Mutating a minibinder against a bacterial pseudouridine synthase

The surface covered by this 63-residue minibinder had two parts: an exposed helix studded with lysine and arginine, and a neighbouring stretch of loops and strands that mixed hydrophobic and charged side chains. It belonged to a bacterial pseudouridine synthase, an enzyme that converts uridine in RNA to pseudouridine. All structures and outcomes here were predicted by computer, and none was tested experimentally.

Target sequence: MNIPIIYEDNHLLVVEKVPNLPVQEDASGDQDMLTILKADLKERYNKPGNVYLGLVHRLDRPVGGAMVFAKTSKAASRLSDTLRKRDMERTYIAVVHGRVKQQKGTLEHYLWKDRQKNEVYAVDSKKKDAKKAILHYEVIGREEGYTMVRVKLETGRSHQIRVQFQTIGHPLHGDQKYGGLRVKKGEQIALWSSSLSFPHPTTKEIVTFEAPLPKGMPWNLFD

Starting binder: NSSEEIEKLLDKALKKMLEFFEKLFDKYGDKGGKSEAQKLVDKLFEKFLKIFMEKQPDLFDFQ

The binder's first helix laid L14, L18 and F25 along the target helix running from S73 to R84. Its second helix contributed F45 and M53, and its C-terminal tail paired with the backbone of target R58. Each variant was made from, and compared with, the best design at that point, called the parent.

1. With D11P+F60W+D61E, the binder was predicted to hold the target less firmly. Proline lost the salt bridge from position 11 to target R84 and, lacking a backbone NH, may also have disturbed the first helix. In the tail, W60 added packing against target V56, S80 and L83, while E61 kept the salt bridge to target R58 and hydrogen bonded to target S158. Proline was therefore the likeliest culprit, though it was not tested alone.

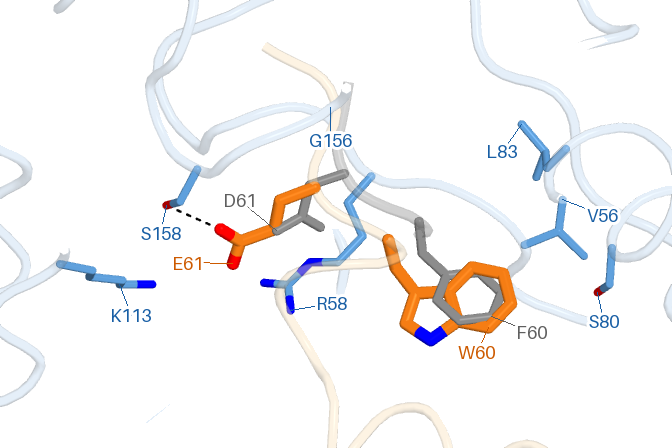
F60W and D61E near target V56, R58, S80, L83 and S158, with old side chains gray, new ones orange and target residues blue. In every panel, a dashed line is a polar contact in that particular model; some don't hold up in repeat predictions, and the text doesn't count them.

2. The L18K+P57D variant, modelled in complex with the target, appeared to be a much weaker binder. L18 had rested against target S77, S80 and D81, whereas lysine kept only the last, forming a salt bridge with it. Position 57 merely grazed the target before and after. The new ion pair probably could not repay the lost packing and the cost of partly burying a charge.

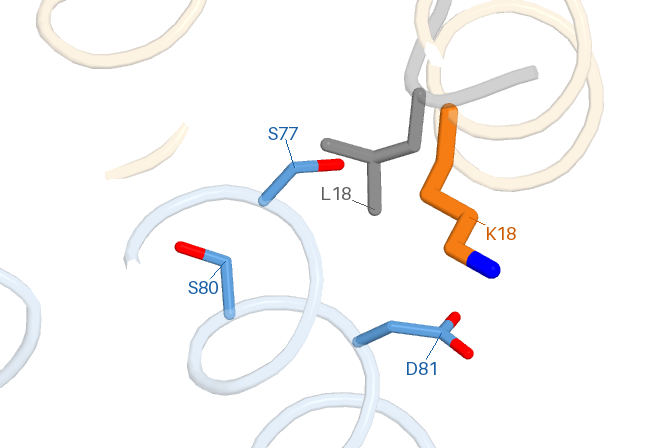
L18K beside target S77, S80 and D81.

3. Next came E7N+F25I, which diminished predicted binding. E7 had formed a salt bridge with target R157, and the neutral asparagine found no lasting partner. I25 still touched target S73 and K74 but no longer reached target S77 as the phenyl ring had. Either loss could have mattered.

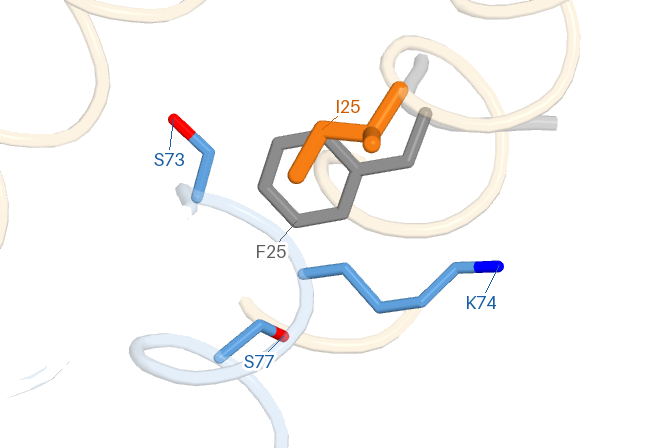
F25I beside target S73, K74 and S77.

4. Of the parent and the L59K+F60H variant, neither was predicted to be the better binder, so the parent stayed. H60 lost the backbone hydrogen bond to target R58, while K59 gained one to target G156. The tail seemed able to trade one backbone attachment for another at little cost.

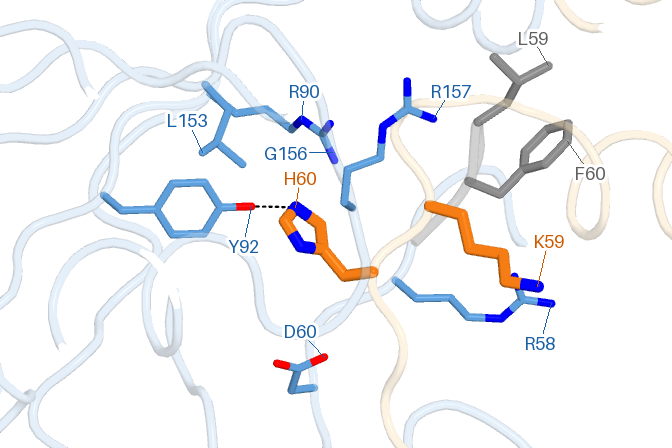
L59K and F60H near target R58, R90 and G156, with the old binder laid onto the new pose.

5. D42G+P57D+F62Y yielded a binder expected to grip the target less firmly than the parent. F62 had nestled among target H57, L83, M88 and R90, and tyrosine gave all that up, making only a backbone hydrogen bond to target G156. Its hydroxyl may not have suited the pocket. Glycine also removed the hydrogen bond to target S73, and a new salt bridge from D57 to target R58 did not rescue the combination.

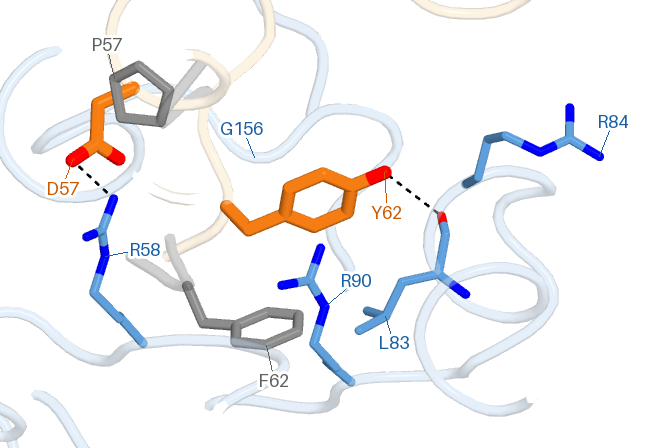
F62Y and P57D near target R58, L83, R90 and G156, with the old binder laid onto the new pose.

6. When D42H+F60N was made, predicted binding stayed about where it was, and the parent was retained. Histidine preserved the hydrogen bond to target S73. N60 lost the backbone bond to target R58 and only brushed its surroundings. As in variant 4, the design tolerated a polar replacement for F60.

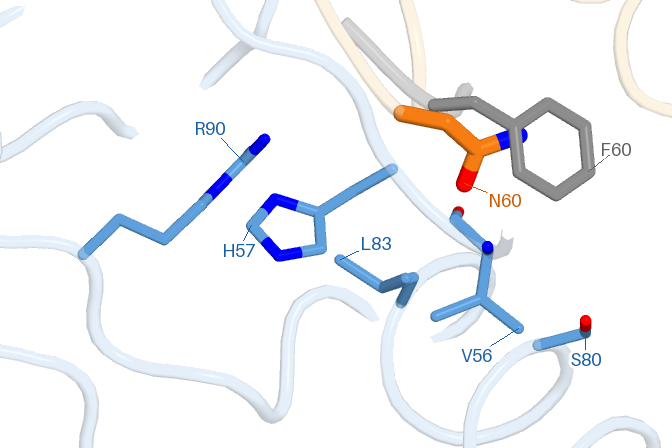
F60N near target V56, H57, S80, L83 and R90.

7. With D42E+L49P, the modelled binder held the target far less firmly. E42 lay against target Y52 and S73 but lacked the aspartate's hydrogen bond. L49 had hardly touched the target, so any harm from proline probably came through distortion of the second helix. Consistent with that, the binder shifted on the target and F45 lost contact with target S73.

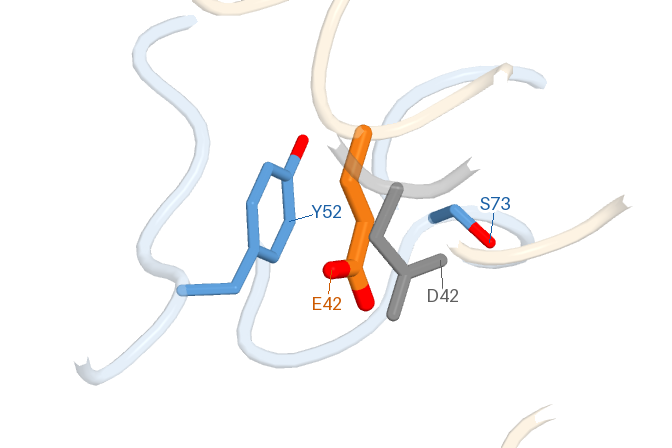
D42E beside target Y52 and S73.

8. The D11E+E46D variant, modelled on the target, seemed a stronger binder and became the parent. E11 kept the packing and salt bridge with target R84. The shorter D46 stayed against target Y52 but gave up the salt bridge to target K38. These contacts did not explain the gain.

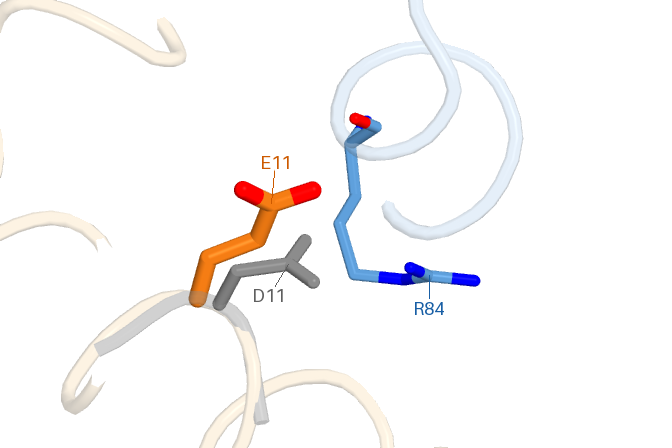
D11E beside target R84.

9. E11I+L18Q+F60Y was examined next, and it greatly diminished predicted binding. Isoleucine could lean on target R84 but could not pair with its charge. Q18 touched target D81 and lost target S77 and S80, much as lysine had in variant 2. Y60 kept the phenylalanine's contacts with target R58 and L83, which pointed to the two helix mutations as the more probable causes.

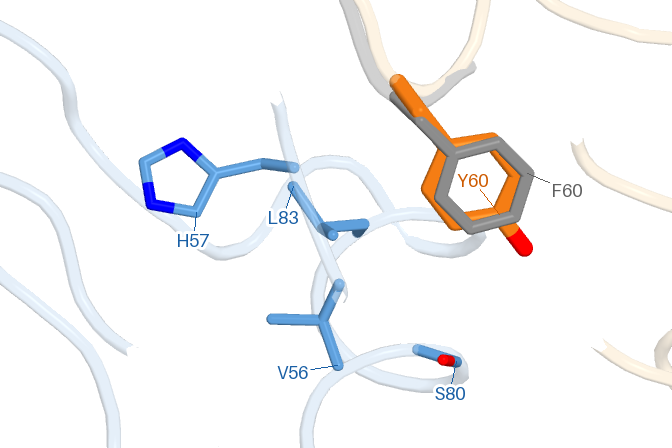
F60Y near target V56, H57, S80 and L83.

10. Between the parent and the E11D+F25M variant, the prediction favored the variant, which was carried forward. Position 11 returned to aspartate, still paired with target R84. Methionine covered target S73, K74 and S77 as phenylalanine had, and its flexible chain may have fitted there better than a rigid ring or the branched isoleucine. Elsewhere, D46 gained a hydrogen bond to target Y52 and Q63 a backbone bond to target D60, while other contacts were lost, so the source of the gain was uncertain.

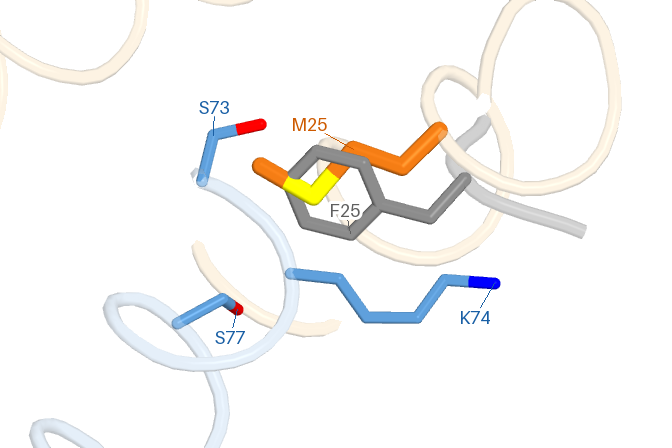
F25M beside target S73, K74 and S77.

11. E22I+L49Y gave a binder with a weaker predicted grip than the parent. I22 replaced a salt bridge to target R78 with packing on target S77 and R78. The bulky Y49 left target V56 and hydrogen bonded to target S80 and the backbone of target L55. The binder moved, gaining some polar contacts but losing the bridge from E7 to target K131. The added bonds may have come at the price of a poorer overall fit.

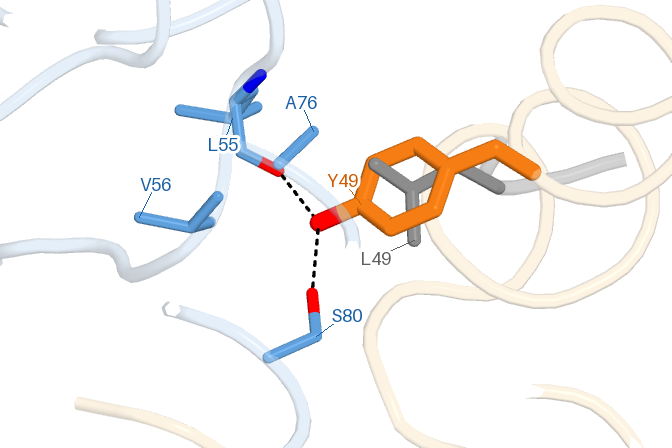
L49Y among target L55, V56, A76 and S80.

12. On making K15S+D61L, computed binding fell sharply. Serine looked harmless, replacing a positive charge close to target R84 with a hydrogen bond to it. L61, however, abandoned the salt bridge with target R58 and settled against target L83 and R90. A hydrophobic residue here may have pulled the tail out of position, although D11 also lost its packing on target R84, and D30 its bridge to target K74.

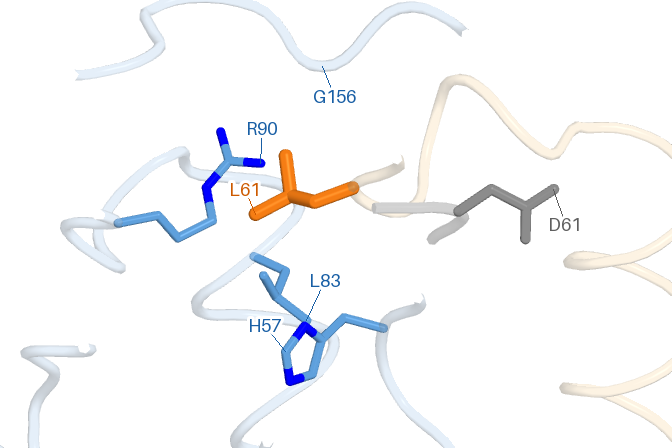
D61L near target H57, L83, R90 and G156, with the old binder laid onto the new pose.

13. With S3E+E54D+L59V, the binder was predicted to hold the target more firmly, and it became the parent. Two positions that had scarcely reached the target now formed salt bridges, E3 with target K131 and D54 with target R58. The smaller V59 kept target L83 and let go of target R84. Better charge pairing was a plausible explanation, even though E3 sat near the acidic target D129, but no mutation was isolated.

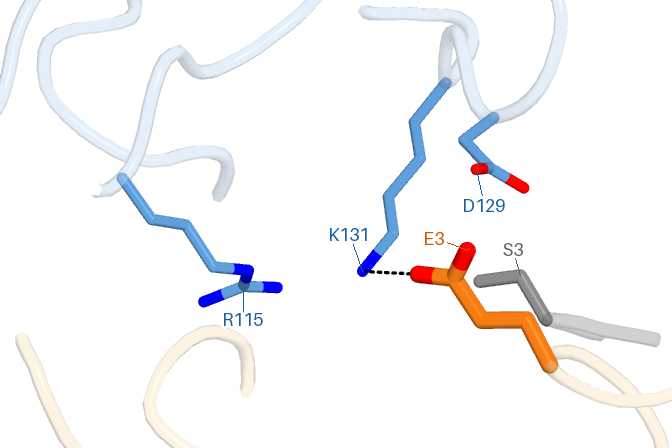
S3E near target R115, D129 and K131.

14. In the modelled complex, V59L+Q63Y looked like a far weaker binder. The terminal Q63 had been tucked against target Y92, H159, Q160, I161 and L191, with a backbone hydrogen bond to the first of these. Tyrosine lost that whole set and rested on target D60, perhaps because the ring was too large for the site. Leucine at 59 had served in earlier parents, making Q63Y the stronger suspect.

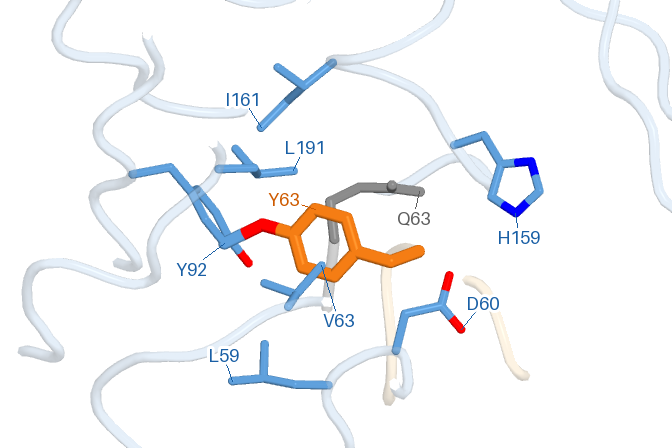
Q63Y near target D60, Y92, H159, I161 and L191.

15. K50N+D61N came next and left predicted binding essentially unaffected, so it was not kept. N50 removed a positive charge from beside target R58 and hydrogen bonded to target Q24 and R58. N61 lost the salt bridge to that arginine but stayed against it and bonded to target D60. Gains and losses may have cancelled, and unlike leucine, asparagine kept position 61 on the same target loop.

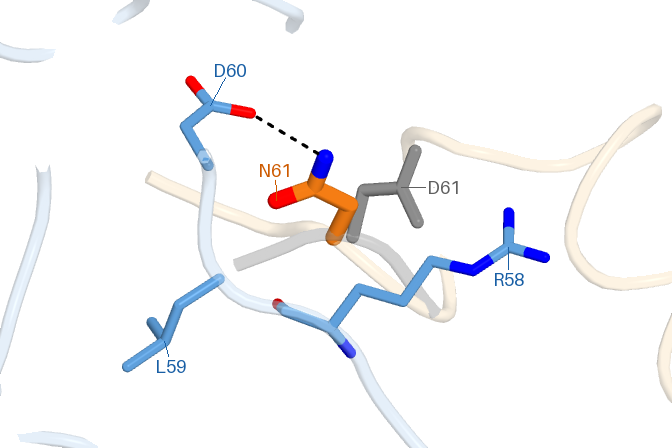
D61N beside target R58, L59 and D60.

16. Of the parent and the S2T+K50N+D61N variant, neither came out clearly ahead in predicted binding, and the parent remained. Both asparagines repeated their contacts from variant 15. The added T2 only skimmed target D129, suggesting that this mutation contributed little.

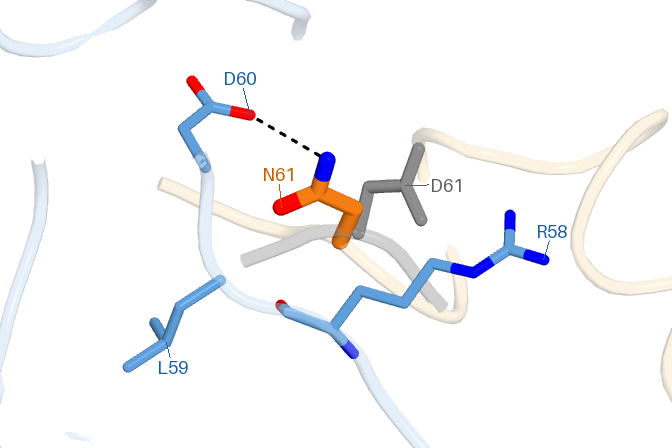
D61N in this variant, with target R58, L59 and D60.

17. E7V+D11I produced a binder computed to grip less firmly than the parent. V7 lost the salt bridge that E7 had by then formed with target K131, and I11 touched target R84 without any charge pairing. In the tail, F62 also lost its packing on target H57, L83 and M88. Together with variants 1, 3 and 9, this suggested that the acids on the first helix mattered.

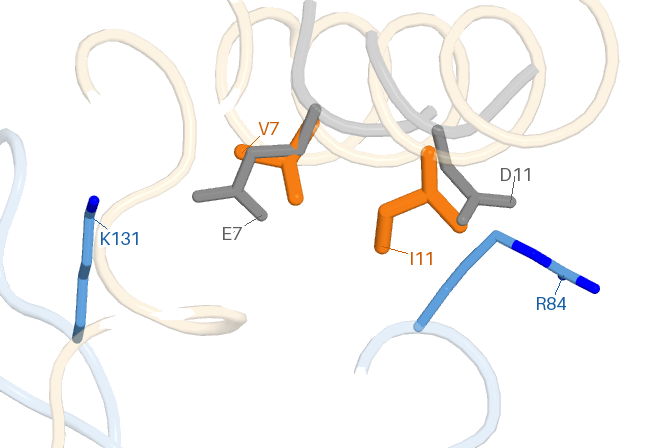
E7V and D11I with target K131 and R84.

The best design overall was variant 13, which was predicted to bind far better than the starting binder. It carried S3E+F25M+E46D+E54D+L59V, the earlier D11E having been reversed, and its interface was modelled with confidence.

Final binder: NSEEEIEKLLDKALKKMLEFFEKLMDKYGDKGGKSEAQKLVDKLFDKFLKIFMDKQPDVFDFQ

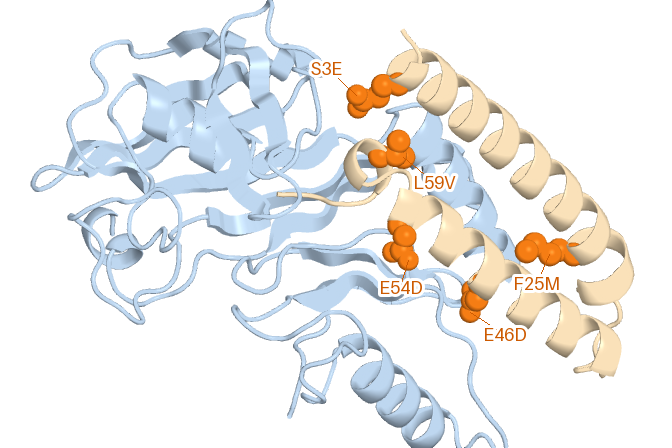
The whole final complex, with the target pale blue, the binder pale orange and side chains that differ from the start as orange spheres.

Taken together, the predictions favored a binder that met this target's basic residues with acids. On the first helix, E3 and E7 paired with target K131, D11 with target R84, E22 with target R78 and D26 with target K74. Further along, D54 and D61 paired with target R58, and D58 with target K131 and R157. Between the charges they favored hydrophobic side chains: L14, L18, M25 and F45 against the target helix, and M53 across target L55 to R58. The tail did best with phenylalanine at 62 and glutamine at 63 filling their pockets, and with a small polar residue at 61. Positions 42, 50, 59 and 60 accepted some substitutions, with position 42 faring best when it could hydrogen bond to target S73.

The predictions disfavored variants with proline in either helix, a polar or charged residue at 18, no acid at 7, 11 or 22, leucine at 61, or tyrosine at 49, 62 or 63. Because every variant carried more than one mutation, each of these preferences remained an inference from the combinations tried.